# Side-chain choices in a minibinder for a ribosomal-protein-alanine acetyltransferase

The target is a ribosomal-protein-alanine acetyltransferase from Bdellovibrionales, or possibly one domain of it. The site spans helices, strands and loops, and mixes charged side chains with nonpolar patches.

Target sequence: MKSIDLPIVKKTARLILRPLEATDYENWVQAYSSMRPPQNEWDETNWAESELTPKKFKELLKSEKDQRHRDHFYSFGVFLKDDGTLIGQVSLMDISRAVFQNAYVGYRIFNNYWGYGFAQEATRGCIDIAFKKLKLHRVEAGIAPTNKRSIKVAKALKMRKEGLSKRRLLVHKKWQDMEIWALTKEEL

The binder has 94 residues and faces the site with its second and third helices.

Starting binder: MSDAGREEIAEAREIAAQIYEDVSAAIEAWPVRSRDQRDLQAQLTSLKNSHYERFLLLANAVEGSGDDRALPLLRAYFPEYKQFMADIAETLAQ

The predicted pose of the binder on its target:
């Protein structure tokens, strides 16, 4: 199966998960320009004004659309139902089909929205997309052992820790160990 | 496992490794000029590595089984491996 023809939209109790659209530019700029400084080594650095232009946003949307059509990656903005504020992103990455039906899940809530359970809620919604819309069987998360906030989310989602991949990923010029956390469709 | 089965696996390994190296070189040579391009480069690198690891997992399991009846598992996946790698190359050519 190739990509889904229609935009995927998932609603949760407080959130809407959907792809970014052209009309999201001001919401996107507001979200990225209002982040607090990075709160830990795993938090995203602040963005320069030159990275938040209409041209850069249009390029991002084009890239995300192309990758969805190729079944490579699916990115979803995390929006508050109440006022439409963009508060983060969830993604399904490294799609494998045939006998695997697997993806990695990535989640990130902007640091001014931490402490409200949004990461868990958004990621649950993303996993539902993976199993119900994309017909995947298994999702994984690779999490550095020192990234305690992300590990807490994986635990809250009842993902299983399946192992440790030593020096798996280059992050900030250092080869990081990655814990492998997973969930399969029959566990829901 | 038959001699023909072992030869099929060996050929697939050679092709998969060559494709992996070619796509790796293309990603490395891709001129990255923005954060969005750097993010895409990282995503495509991860995708490439994930597919090569999946290929090796299947090839190793099929070969280790010693049973020609396991070859269909590799045959079901290998075209997808080649297609995803080709799609990465196409993305970089744009």
């Amino acid at each position: 199966m190739k990509s889904i023809d229609l935009p995927i939209v998932k609603k949760t109790a407080r959130l809407i998960l959907r792809p970014l659209e052209a009309t999201d530019y001001e919401n996107w700029v507001q979200a990225y320009s209002s982040m607090r400084p990075p709160q830990n080594e795993w938090d995203e650095t602040n963005w320069a004004e030159s990275e938040l232009t209409p041209k850069k946003f249009k390029e991002l949307l084009k890239s995300e659309k192309d990758q969805r059509h190729r079944d490579h990656f699916y990115s979803f903005g995390v929006f508050l139902k109440d006022d439409g504020t963009l508060i983060g992103q969830v993604s399904l990455m490294d799609i494998s089909r045939a006998v695997f039906q697997n993806a990695y899940v990535g989640y990130r809530i902007f640091n001014n929205y931490w402490g409200y359970g949004f990461a868990q809620e958004a990621t649950r919604g993303c996993i539902d997309i993976a199993f119900k819309k994309l017909k995947l069987h298994r999702v994984e998360a690779g999490i550095a052992p020192t990234n305690k906030r992300s590990i807490k989310v994986a635990k809250a989602l009842k993902m299983r820790k399946e192992g440790l991949s030593k020096r798996r990923l280059l992050v900030h010029k250092k080869w990081q160990d990655m814990e492998i956390w997973a969930l399969t469709k029959e566990e829901l | 496992m038959s001699d023909a089965g072992r030869e099929e696996i060996a050929e697939a390994r050679e092709i998969a490794a060559q494709i992996y190296e070619d796509v790796s070189a293309a990603i490395e040579a891709w001129p990255v000029r923005s954060r969005d391009q750097r993010d895409l480069q990282a995503q495509l690198t991860s995708l490439k590595n994930s597919h090569y690891e999946r290929f090796l997992l299947l090839a190793n399991a099929v070969e280790g089984s010693g049973d020609d009846r396991a070859l269909p598992l590799l045959r079901a996946y290998f075209p997808e491996y080649k297609q995803f790698m080709a799609d990465i190359a196409e993305t970089l050519a744009q």

Every structure and binding outcome here is computed, and none has been measured. Each design adds one binder mutation to the incumbent, the best design so far, and is judged against it.

## p.Leu58Val

What does a shorter nonpolar side chain do at this helix 2 position?

Prediction: Binding diminishes, and the starting design remains the incumbent. Leu58 rests against target Val99, whereas valine meets target Phe100. Binder Arg35 gains a hydrogen bond to the backbone of target Thr45, but binder His51 and Tyr77 lose their packing against target Ser96 and Ala98, respectively. Leucine's reach probably helps seat the binder along this loop.

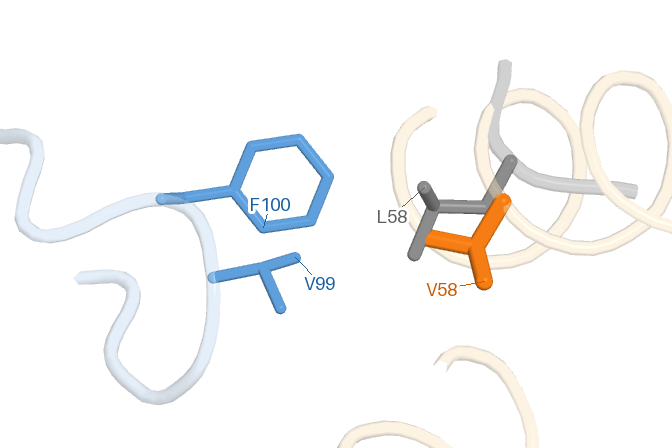
The p.Leu58Val mutation, with the old side chain in gray, the new one in orange, and target Val99 and Phe100 in blue. Only one of the repeated predictions is pictured each time, with dashes for its possible hydrogen bonds; only those that persist from model to model count as bonds in the text.

## p.Leu58Tyr

How does an aromatic ring fare in the same place?

Prediction: Tyrosine is predicted to diminish binding greatly, so leucine stays. No reliable pose emerges to show what replaces the contact with target Val99, though the ring may be too bulky for the space.

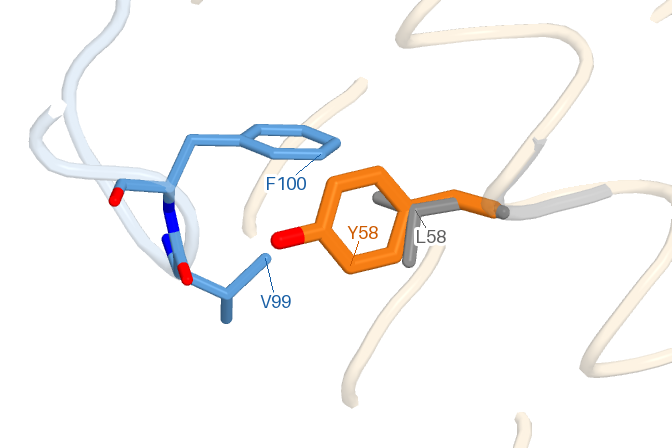
The p.Leu58Tyr variant laid onto the incumbent's pose, beside target Val99 and Phe100.

## p.Leu58Arg

And a long, flexible, charged side chain?

Prediction: Modelled binding diminishes sharply, and the incumbent stands. The binder cannot be placed with confidence, but a charge would plausibly suit nonpolar target Val99 less well than leucine does. Together, the three substitutions suggest that both size and hydrophobicity matter here.

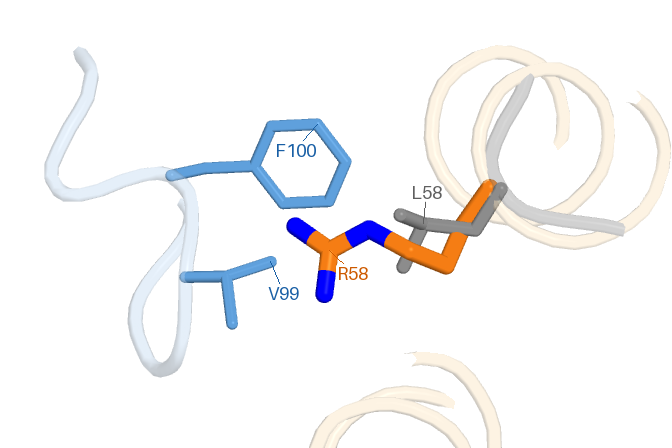
Target Val99 and Phe100 with p.Leu58Arg superimposed on the incumbent's pose.

## p.Glu53Lys

What follows from reversing this charge on helix 2?

Prediction: The reversal is expected to diminish binding severely and is dropped. Glu53 forms a salt bridge with target Arg168. The lysine design has no dependable pose, but repulsion between two positive groups is a likely cause.

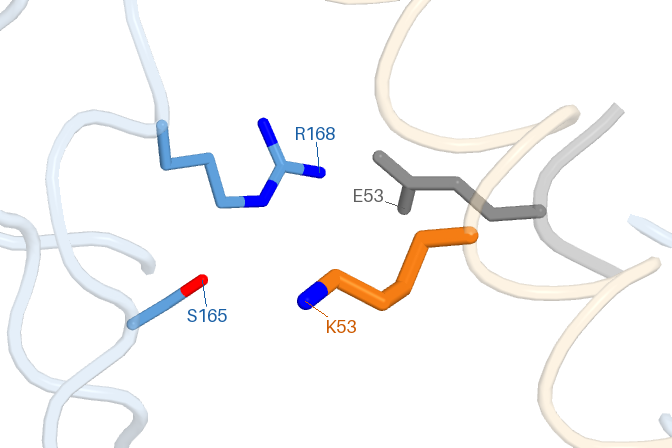
The p.Glu53Lys mutation near target Ser165 and Arg168.

## p.Ser46His

How does histidine compare with this small helix 2 serine?

Prediction: It greatly diminishes computed binding, so serine is retained. Ser46 hydrogen-bonds to target Asp94, which binder Leu47 and Ser50 also contact. The new complex is too uncertain to interpret, although a ring could crowd this tight cluster.

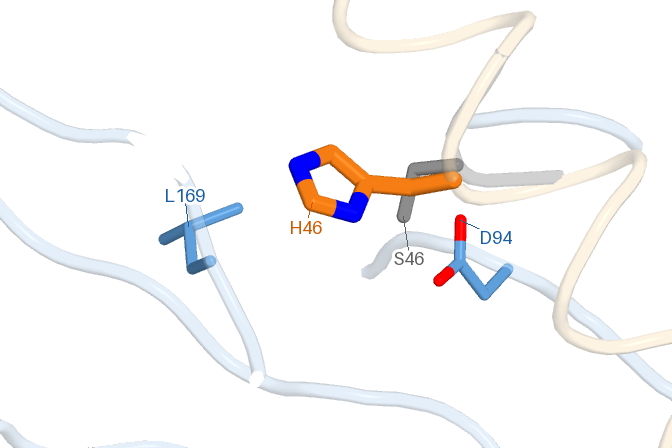
Target Asp94 and Leu169 around p.Ser46His.

## p.Leu73Phe

What happens with a larger hydrophobic residue at the edge of the interface?

Prediction: Binding is much diminished, and the incumbent is unchanged. Leu73, on helix 3, only grazes target Val99, and phenylalanine yields no trustworthy pose. So slight a contact does not explain the loss.

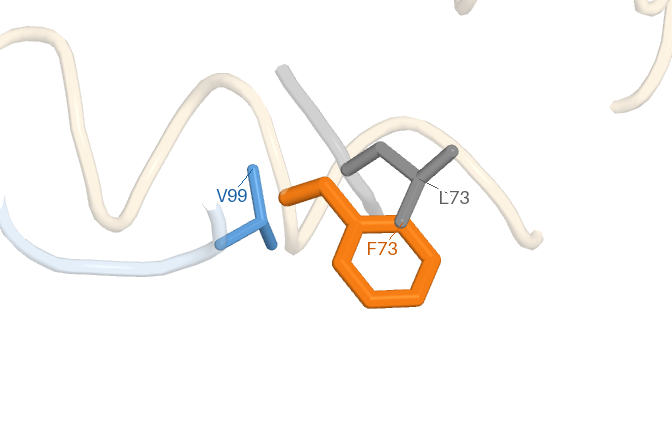
The p.Leu73Phe mutation beside target Val99.

## p.Ala76Val

Does a little more bulk one turn along helix 3 matter?

Prediction: Valine is predicted to boost binding, and this design becomes the incumbent. Alanine and valine both just brush target Ala98, so the contacts leave the gain unexplained. A subtly closer nonpolar fit is one possibility.

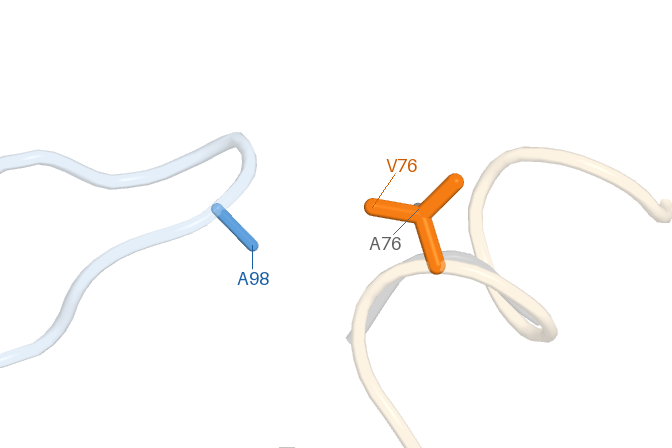
The p.Ala76Val mutation opposite target Ala98.

## p.Glu90Gln

What is the effect of swapping this helix 3 acid for its amide?

Prediction: Expected binding diminishes steeply, and the Val76 incumbent holds. Glu90 lies against target Arg70 and forms a salt bridge with it, while the glutamine design cannot be positioned reliably. Because the two side chains are similar in shape, the missing charge is the likely cause.

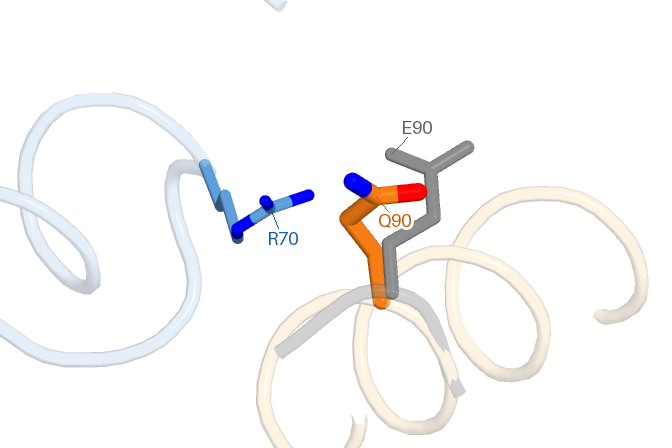
Target Arg70 with the p.Glu90Gln mutation.

## p.Glu90Asp

What about a shorter acid there?

Prediction: Binding is essentially unchanged, and the incumbent keeps Glu90. Aspartate gives up the packing and salt bridge, scarcely reaching target Arg70. Set beside glutamine, this suggests that a nearby negative charge matters more than a close pairing.

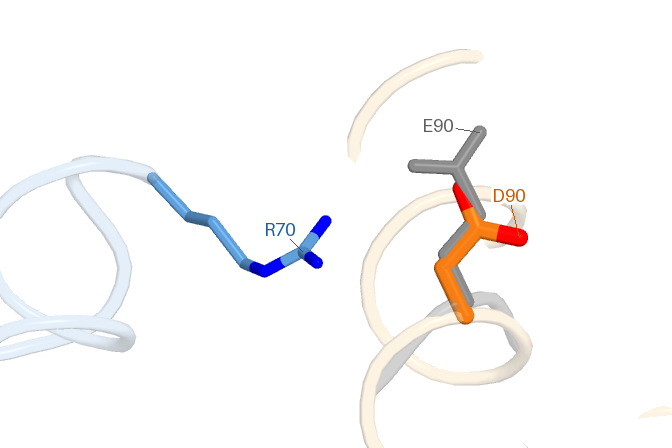
The p.Glu90Asp mutation alongside target Arg70.

## p.Leu40Phe

How does the site respond to a ring at this point on helix 2?

Prediction: The ring diminishes modelled binding by a wide margin and is set aside. Leu40 sits against target Gln67, on a helix. Phenylalanine leaves the pose unresolved, perhaps because a rigid ring fits poorly between the two helices.

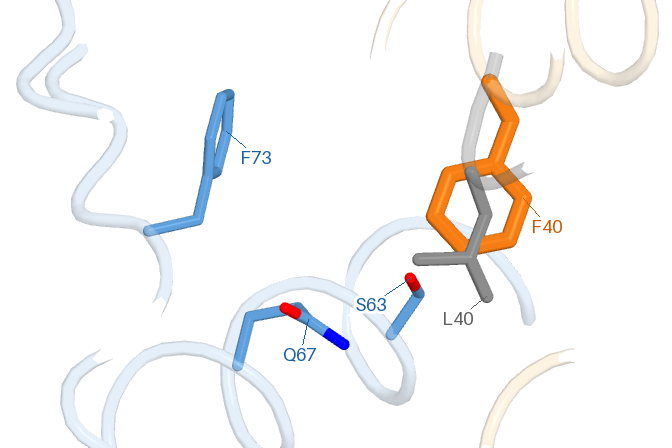
The p.Leu40Phe mutation among target Ser63, Gln67 and Phe73.

## p.Arg35Ala

What if the arginine at the start of helix 2 is trimmed to a methyl group?

Prediction: Binding diminishes drastically, so arginine remains. Arg35 leans on target Trp47 and Glu51 and forms a salt bridge with the latter. Alanine offers neither the reach nor the charge, which may be why no credible pose is found.

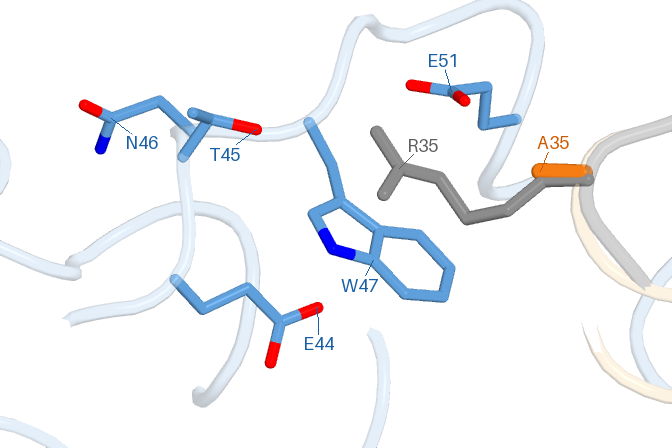
The p.Arg35Ala variant overlaid on the incumbent's pose, with target Glu44, Trp47 and Glu51.

## p.Phe84Asn

How does a small polar residue compare with this helix 3 aromatic?

Prediction: Asparagine is predicted to diminish binding and is not kept. Phe84 presses against target His72, which asparagine hardly reaches. Binder His51 also loses its hydrogen bond to the backbone of target Ile95 and its packing against target Ser96, suggesting that the disturbance spreads to helix 2.

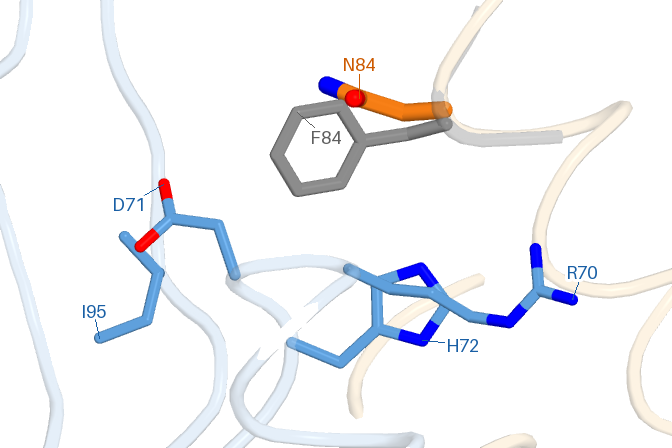
The p.Phe84Asn mutation with target Arg70, Asp71, His72 and Ile95.

## p.His51Tyr

What comes of exchanging one ring for another in the middle of helix 2?

Prediction: Computed binding is heavily diminished, leaving the incumbent in place. His51 hydrogen-bonds to the backbone of target Ile95 and nestles against target Ser96. The tyrosine design's placement is uncertain, but its longer side chain probably cannot reproduce that geometry.

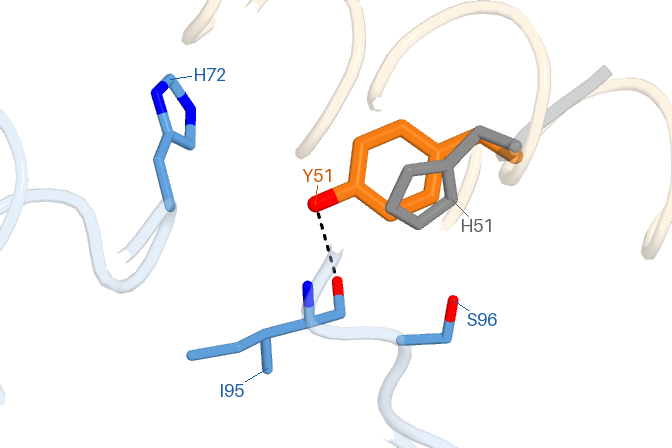
Target His72, Ile95 and Ser96 around p.His51Tyr.

## p.Arg54Ala

What does alanine do in place of the arginine one turn further on?

Prediction: It is expected to diminish binding greatly, and Arg54 stays. In the incumbent, this arginine hydrogen-bonds to target Ser96 and lies against both that residue and target Phe100. Alanine gives no convincing pose and is presumably too short for either role.

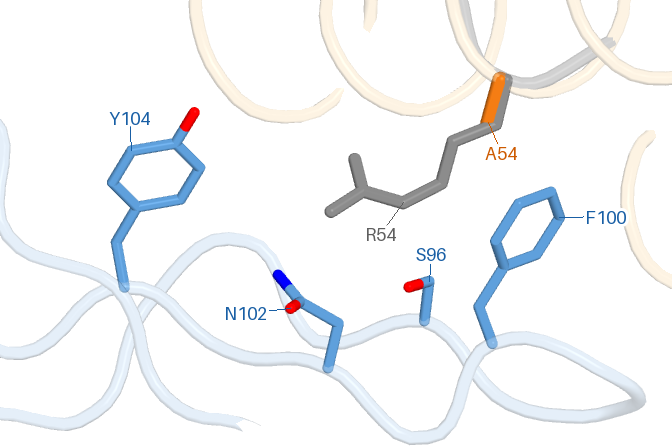
The p.Arg54Ala variant placed on the incumbent's pose, near target Ser96, Phe100, Asn102 and Tyr104.

## p.Thr91Asp

How does another acid near the end of helix 3 fare?

Prediction: Binding diminishes sharply, so threonine is kept. Thr91 hydrogen-bonds to target Gln67 and Arg70, whereas aspartate's contacts cannot be assigned with confidence. Repulsion from target Asp66, or from the binder's own Asp87 and Glu90, may outweigh any attraction to the arginine.

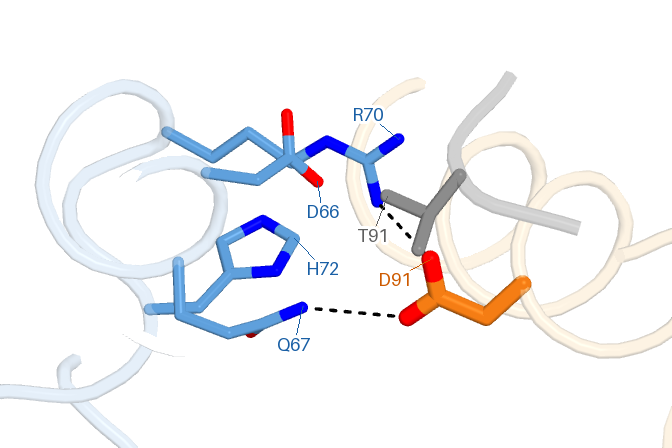
The p.Thr91Asp mutation facing target Asp66, Gln67, Arg70 and His72.

## p.Phe84Val

What if binder position 84 becomes smaller but stays nonpolar?

Prediction: The mutation boosts modelled binding and joins Val76 in a new incumbent. Valine only skims target His72, where phenylalanine packs. Binder Asp87 now rests against target Arg70 and His72 and hydrogen-bonds to the histidine, while binder Thr91 loses its bonds to target Gln67 and Arg70. Valine may make room for Asp87, but asparagine is small too, so nonpolar character or branched shape probably also counts.

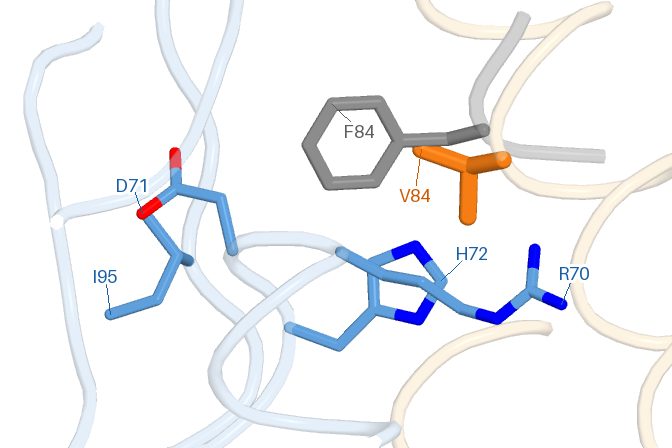
Target Arg70, Asp71, His72 and Ile95 surrounding p.Phe84Val.

## p.Arg35Asp

What does a negative charge do at the start of helix 2?

Prediction: Binding is severely diminished, and the incumbent carries on. Arg35 now forms a salt bridge with target Glu44, hydrogen-bonds to target Thr45 and Asn46, and lies against target Trp47 and Glu51. Its backbone also bonds to that glutamate at position 51. Aspartate, like alanine, produces no reliable pose, implying that this acidic patch favors a long, positive side chain.

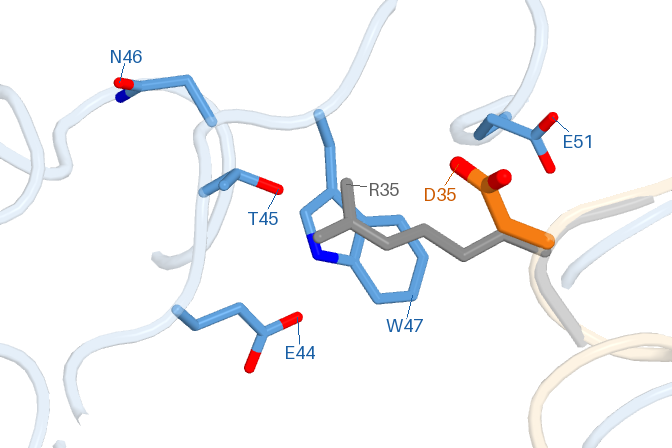
The p.Arg35Asp variant mapped onto the incumbent's pose, with target Glu44, Thr45, Asn46, Trp47 and Glu51.

## p.Asp36Val

What happens when the neighboring acid on helix 2 turns nonpolar?

Prediction: This mutation is predicted to boost binding and is carried forward. Asp36 makes only glancing contact with target Trp47, Glu51, Lys56 and Leu60. Valine settles against target Trp28, Trp47, Lys56 and Leu60, although binder Arg35 loses a hydrogen bond to target Thr45. Covering this largely hydrophobic patch probably more than repays that loss.

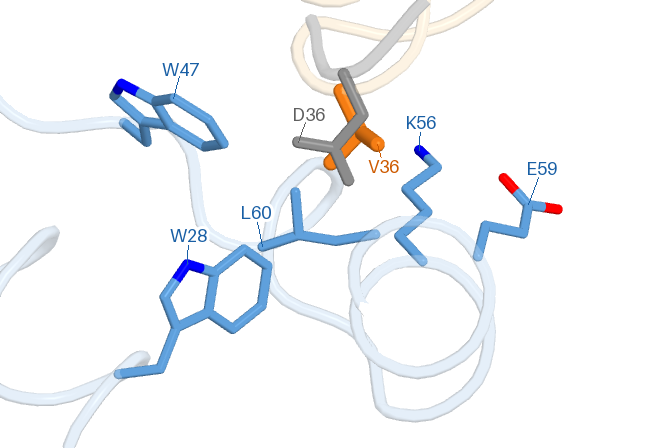
The p.Asp36Val mutation amid target Trp28, Trp47, Lys56, Glu59 and Leu60.

## p.Asp36Val, p.Ala76Val and p.Phe84Val together

The best design of the series carries these three mutations. Together they are predicted to boost binding greatly over the start, and the interface is modelled with confidence.

Final binder: MSDAGREEIAEAREIAAQIYEDVSAAIEAWPVRSRVQRDLQAQLTSLKNSHYERFLLLANAVEGSGDDRALPLLRVYFPEYKQVMADIAETLAQ

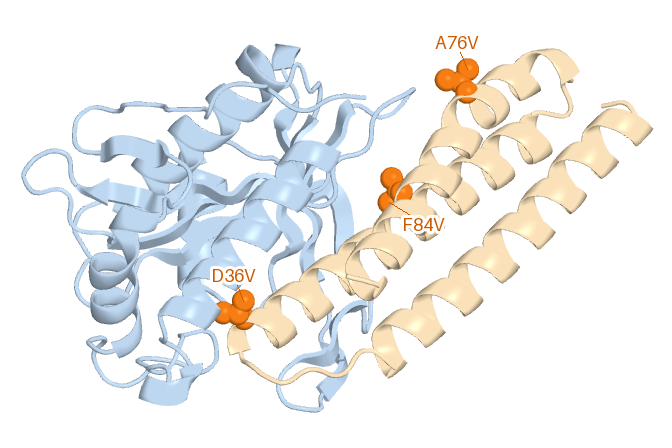
The whole final complex, with the target in pale blue, the binder in pale orange, and binder Val36, Val76 and Val84 as orange spheres.

## What this target wants from a binder

At the start of helix 2, the predictions favor a long, positive Arg35 beside target Glu44, Trp47 and Glu51, followed by a compact, nonpolar Val36 against target Trp28, Trp47 and Leu60. In the middle of that helix they favor closely fitted polar groups: binder Ser46 and Ser50 at target Asp94, binder His51 and Arg54 along target Ile95 and Ser96, and an acid at binder position 53 for target Arg168.

Nonpolar contacts surround these. Binder Leu47 meets target His72 and Phe73, while binder Leu58, Val76 and Tyr77 cover the target loop from Ala98 to Phe100. On helix 3, the models prefer a small hydrophobic residue at position 84 and acids at 87 and 90 facing target Arg70. The roles of binder Leu47, Ser50, Tyr77 and Asp87 rest on modelled contacts alone, since none is mutated.

The predictions argue against larger rings at binder positions 40, 46, 51, 58 and 73, and against shortening or charging Leu58. They also disfavor a polar amide at 84, an extra acid at 91, and giving up the charged side chains at 35, 53, 54 and 90.